Researcher: The target is a septum formation-related domain-containing protein from Actinomyces: MLVLGAVAAGGIYLATRTPSVPATEAQADQCIDSPSNEKPVVVDCDSEDAVYRVVANLWSEGMTDCVDAPGTEAVFEKLCLIPKDNDPEQALSTVEEGGCLTIDDIEAESPDATKSDCVPGAYPVQAVLHHIDQFSLATAGITTEHPCAEAGVESGSSFAWSFNHYTMFGISQTDYDFVFCLGEPQD

The starting antibody Fv has heavy (HC) and light (LC) chains, each numbered sequentially: VH: QVQLVQSGAEVKKPGASVKVSCKASGYTFLLAIINWVRQAPGQGLEWMGWIIPYFGDTNYAQKVQGRVTMTADTSTSTAYMDLRSLRSDDTAVYYCARARPGFGYTMMNVWGQGTTVTVSS VL: DIVMTQTPLSLSVTPGQPASISCKSSQSVKKSENINLLYWYLQKPGQPPQLLINKARNRHSGVPDRFSGSGSGTDFTLKISRVEAEDVGIYYCMQGLQEPFTFGQGTKVEIK

Modeller: Every structure and binding outcome here is predicted, and none is measured.

Researcher: Is HC Leu31Ile with LC His60Arg a neutral change for binding?

Modeller: No, it is predicted to be detrimental. Originally, HC Leu31 rests against target Gln134 and Phe135, and LC His60 hydrogen-bonds to target Glu107. The mutant has no reliable pose, and either substitution could be responsible.

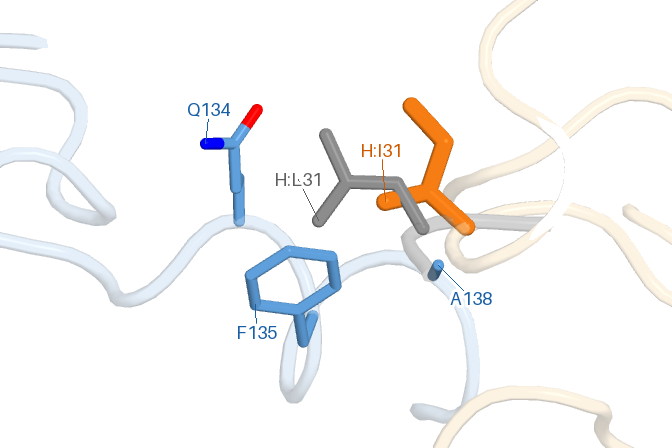
HC Leu31Ile beside target Gln134, Phe135 and Ala138, with the old side chain gray, the new one orange and the target blue. In every panel, a dashed line is a polar contact in that particular model; the text follows the consensus of the predictions, so the two can differ.

Researcher: Is LC Ile35Asn with LC His60Arg worse at binding than the start?

Modeller: Yes, worse in the prediction. LC Ile35 lies against target Gly156, a contact that polar asparagine may suit less well, but the mutant's placement is too uncertain to tell.

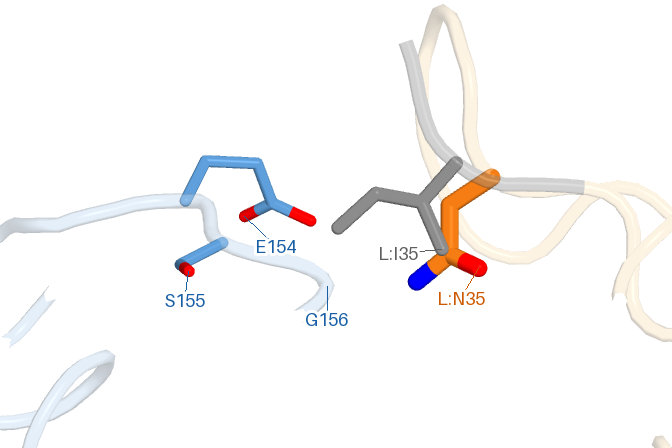
LC Ile35Asn near target Glu154, Ser155 and Gly156.

Researcher: Can HC Tyr54Phe with HC Tyr105Met out-bind the start?

Modeller: No, the prediction is a tie, so the start stays. HC Phe54 still meets target Phe135, and HC Met105 still meets target Ile142, suggesting that neither contact needs a tyrosine hydroxyl.

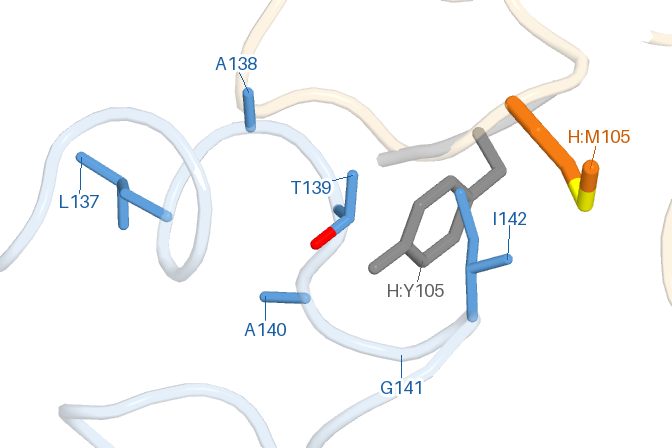
HC Tyr105Met beside the target stretch from Leu137 to Ile142.

Researcher: Does binding get worse or better with HC Arg100Lys and LC Ser61Asn?

Modeller: Worse, the prediction says. HC Arg100 hydrogen-bonds to the backbone of target Ala108, while LC Ser61 hydrogen-bonds to target Asp105 and touches Glu107. Both substitutions alter side-chain reach, which might disturb those bonds, though no dependable pose shows it.

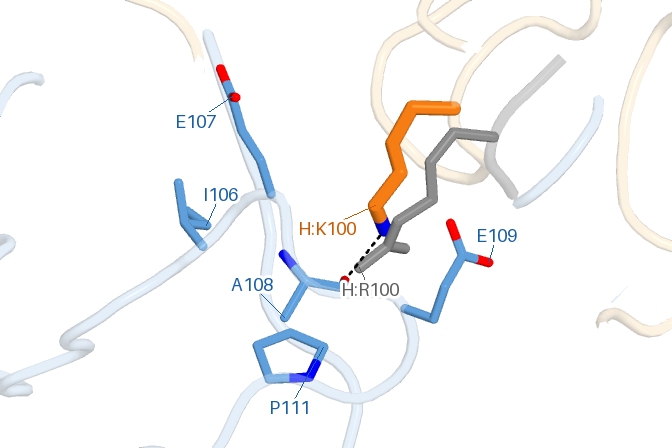
HC Arg100Lys near target Glu107, Ala108 and Glu109.

Researcher: What is your verdict on HC Tyr105Trp with LC Ser61Pro: help, hindrance or neither?

Modeller: A predicted hindrance. Proline removes the hydroxyl and backbone NH available for bonding near target Asp105, and tryptophan adds bulk near target Ile142. Either might matter, but the new contacts are unresolved.

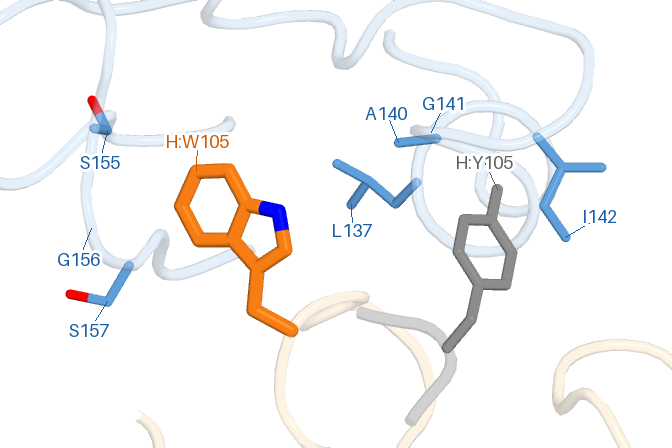
HC Tyr105Trp laid onto the earlier design's pose, near target Gly141, Ile142 and Gly156.

Researcher: Does HC Met107Lys with LC His60Asn strengthen the hold on the target?

Modeller: Yes, predicted binding strengthens, making this the best design so far. HC Met107 simply rests against target Glu107, whereas lysine forms a salt bridge with it. That may outweigh the losses: LC Asn60 only grazes the same glutamate, and HC Asn109 loses its hydrogen bond to target Glu109.

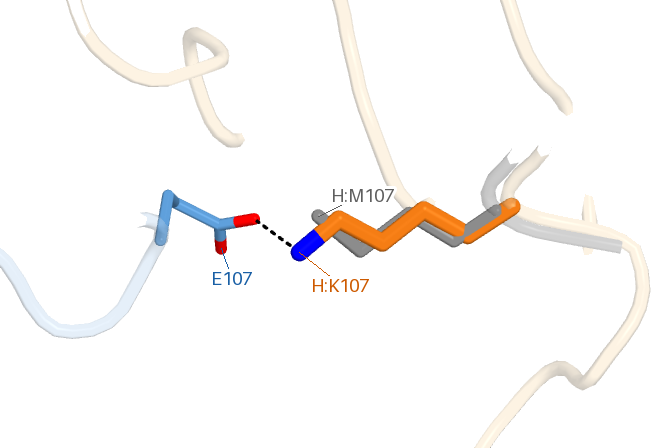
HC Met107Lys beside target Glu107.

Researcher: On that design, is HC Phe55Asp with LC Asn60His neutral?

Modeller: No, it is predicted to be beneficial, and both carry forward. The restored LC His60 hydrogen-bonds to target Glu107 again, while HC Asp55 gives up phenylalanine's contact with target Thr139. HC Phe103 also trades target His146 for Ser158. The recovered bond may explain the gain, but neither substitution is isolated.

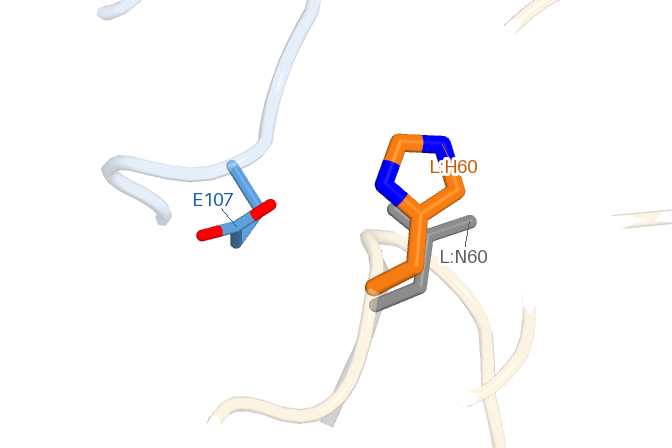
LC Asn60His beside target Glu107.

Researcher: Is HC Ile33Ala with HC Tyr54Lys worse than the best design so far?

Modeller: Yes, predicted binding is far worse. HC Ile33 covers target Thr139 and Ile142, and HC Tyr54 meets target Phe135. Shrinking one and charging the other plausibly spoils this largely hydrophobic patch, although the mutant cannot be placed reliably.

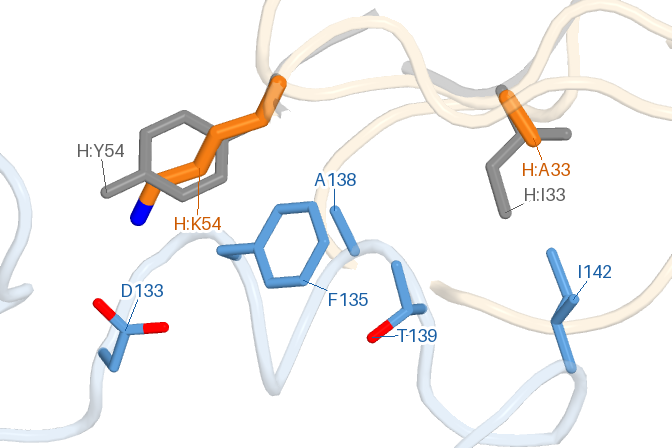
HC Ile33Ala and HC Tyr54Lys near target Phe135, Thr139 and Ile142.

Researcher: Can LC Ser32His with LC Ser61Tyr out-bind the best design so far?

Modeller: No, it is predicted to fall far short. LC Ser32 sits against target Glu154, and LC Ser61 bonds to target Asp105. Rings may not fit where these small residues do, though the resulting pose is uncertain.

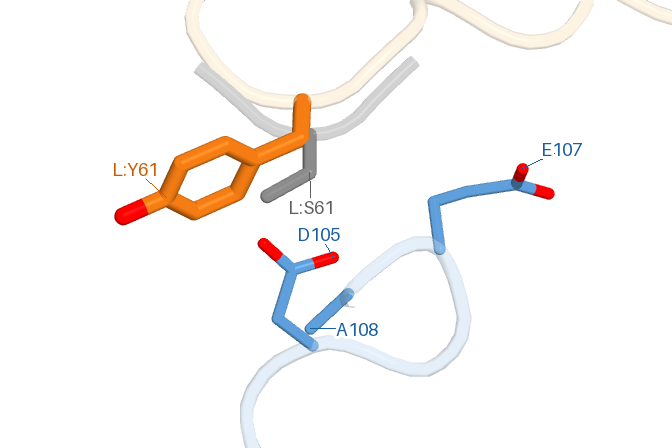
LC Ser61Tyr near target Asp105, Glu107 and Ala108.

Researcher: Is binding worse or better with HC Ile52Gln and LC Ser32Phe?

Modeller: Much worse, as modelled. Glutamine makes a nonpolar contact with target Thr139 polar, and phenylalanine puts hydrophobic bulk by target Glu154. Both are plausible mismatches, with no trustworthy pose to separate them.

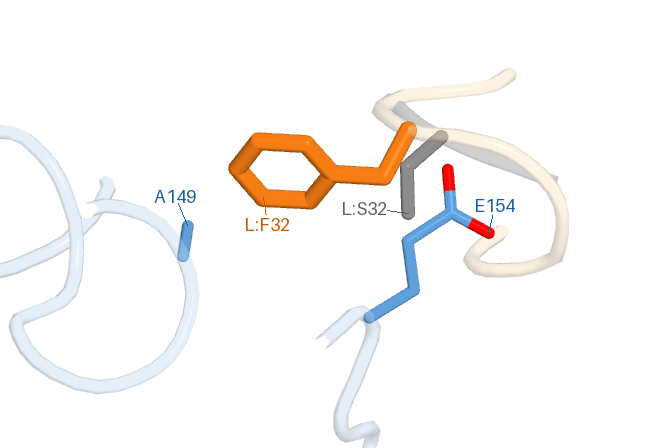
LC Ser32Phe laid onto the earlier design's pose, near target Ala149 and Glu154.

Researcher: Is HC Tyr105Ser with LC Ser61Arg a help, a hindrance or neither?

Modeller: A large hindrance, by the prediction. HC Tyr105 now touches target Gly141 and His146, and serine removes its ring. Arginine's charge should suit target Asp105 and Glu107, but it may be too long to replace LC Ser61. The mutant's own contacts remain unclear.

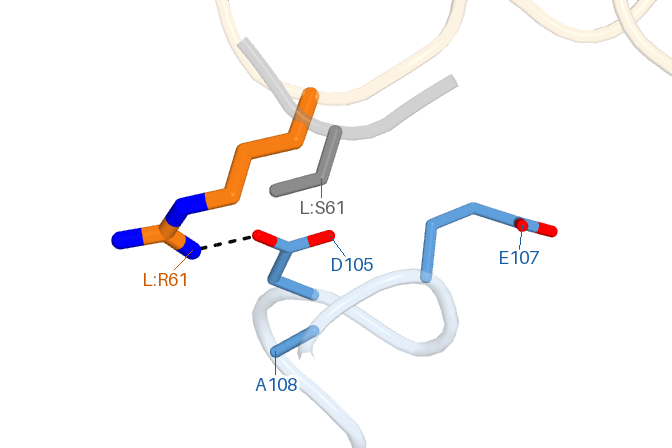
LC Ser61Arg near target Asp105, Glu107 and Ala108.

Researcher: Does HC Trp50His with LC Ile35Leu strengthen binding?

Modeller: No, computed binding gets weaker. HC Trp50 spans target Ile142 and Thr143, whereas the smaller histidine only brushes Ile142. LC Leu35 keeps target Gly156 but loses Ser155, and LC His60 loses its bond to target Glu107. New contacts elsewhere apparently do not compensate.

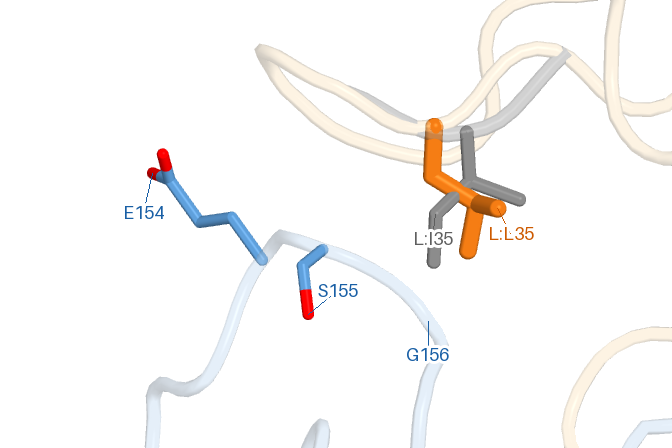
LC Ile35Leu near target Glu154, Ser155 and Gly156.

Researcher: Is HC Phe103Leu with HC Lys107Met a neutral change?

Modeller: No, it is predicted to be beneficial and becomes the best design so far. HC Leu103 meets hydrophobic target Leu137, where phenylalanine meets Ser158. HC Lys107 by now only skims target Gly141 and Ile142, and the restored methionine settles against Ile142. HC Pro101 also gains target Thr139 and Ile142, and the HC Gly102 backbone hydrogen-bonds to target His146. Together, the substitutions seem to seat CDR-H3 better.

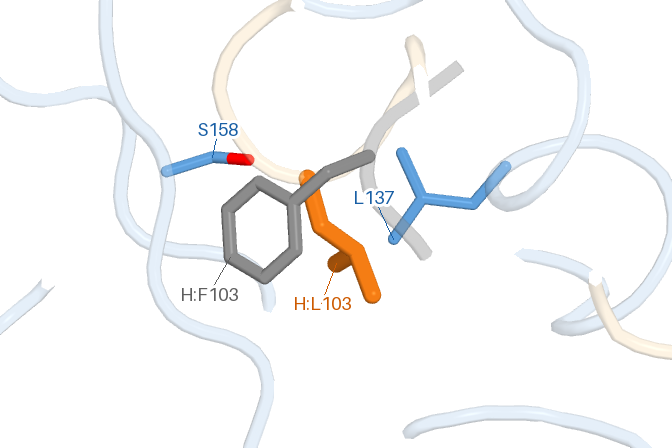
HC Phe103Leu near target Leu137 and Ser158.

Researcher: Is HC Trp50Arg with LC Phe101Glu worse than that design?

Modeller: Yes, it is predicted to be worse. HC Arg50 scarcely reaches target Ile142 and Thr143, and LC Glu101 loses phenylalanine's faint contact with Ile142. The pose shifts, and HC Ile33 and Pro101 leave target Thr139. Charged groups probably suit this patch poorly.

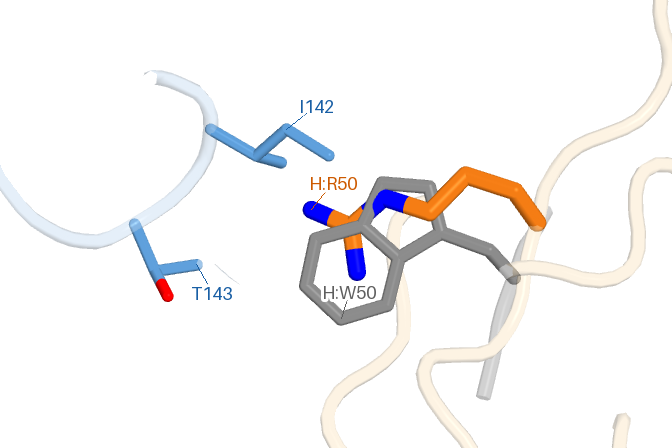
HC Trp50Arg beside target Ile142 and Thr143.

Researcher: Can HC Ile33Val with LC Ile35Asn out-bind the best design so far?

Modeller: No, its predicted binding falls far short. The shorter HC Val33 keeps target Ile142 but loses Thr139, while LC Asn35 leaves target Ser155 and Gly156 and just grazes Glu154. HC Pro101 and Gly102 also lose their recently gained contacts, suggesting that the effect spreads into CDR-H3.

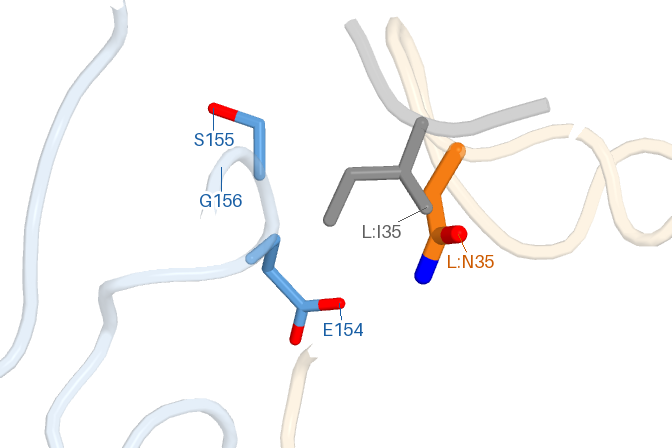
LC Ile35Asn beside target Glu154, Ser155 and Gly156.

Researcher: Does binding get worse or better with LC Asn58Arg and LC His60Arg?

Modeller: Worse, as computed. LC Arg58 forms salt bridges with target Glu107 and Glu184, which asparagine hardly reaches. However, LC Arg60 loses histidine's hydrogen bond to target Glu107, and packing is lost at LC Lys55, LC Ser61 and HC Pro101. The added charge pairing apparently cannot cover those losses.

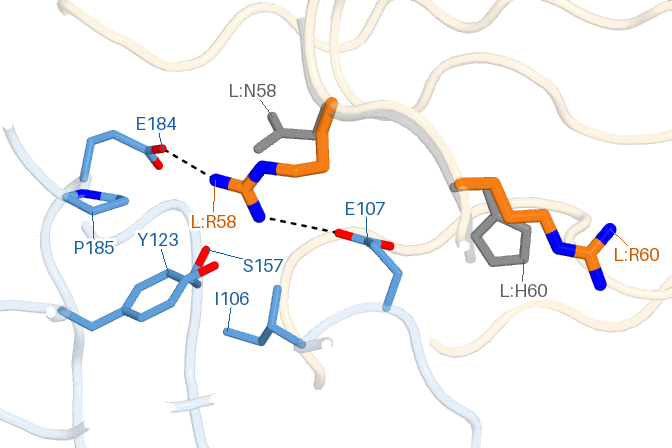
LC Asn58Arg and LC His60Arg near target Glu107 and Glu184.

Researcher: Which design ranks best overall?

Modeller: The one carrying HC Phe55Asp and HC Phe103Leu, with HC Met107 and LC His60 back as they began. It has a confident modelled interface and is predicted to bind far better than the start: VH: QVQLVQSGAEVKKPGASVKVSCKASGYTFLLAIINWVRQAPGQGLEWMGWIIPYDGDTNYAQKVQGRVTMTADTSTSTAYMDLRSLRSDDTAVYYCARARPGLGYTMMNVWGQGTTVTVSS VL: DIVMTQTPLSLSVTPGQPASISCKSSQSVKKSENINLLYWYLQKPGQPPQLLINKARNRHSGVPDRFSGSGSGTDFTLKISRVEAEDVGIYYCMQGLQEPFTFGQGTKVEIK

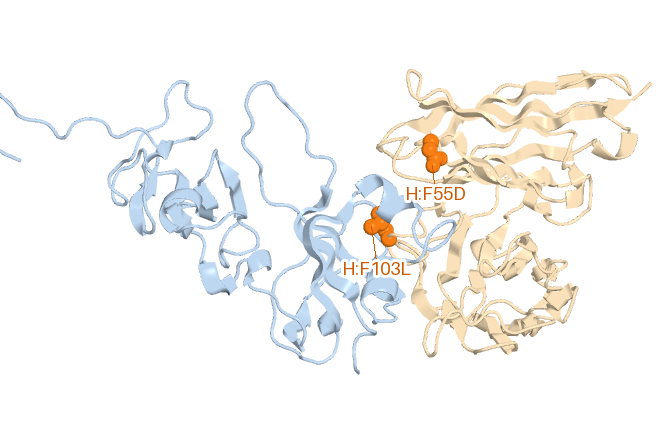
The whole final complex, with the target pale blue, the binder pale orange and side chains that differ from the start as orange spheres.

Researcher: What does this target want from a binder?

Modeller: The predictions favor nonpolar and aromatic cover along the target stretch from Phe135 to Thr143. HC Leu30, Leu31 and a ring at HC position 54 meet target Phe135, and HC Leu103 meets target Leu137. HC Ile33, Trp50, Ile52, Pro101 and Met107 share the surface around target Thr139 and Ile142, with the HC Gly102 backbone hydrogen-bonding nearby.

At the acidic loop, they favor well-placed polar partners: HC Arg98 and Arg100 for target Glu109, LC Asn54 and His60 for target Glu107, and small LC Ser61 for target Asp105. LC Ser32 and Ile35 cover target Glu154 to Gly156.

They disfavor shrinking or charging HC positions 33 and 50, enlarging LC Ser32 or Ser61, and placing asparagine at LC position 35 or arginine at LC position 60. Because the substitutions come in pairs, each single-position preference remains an inference.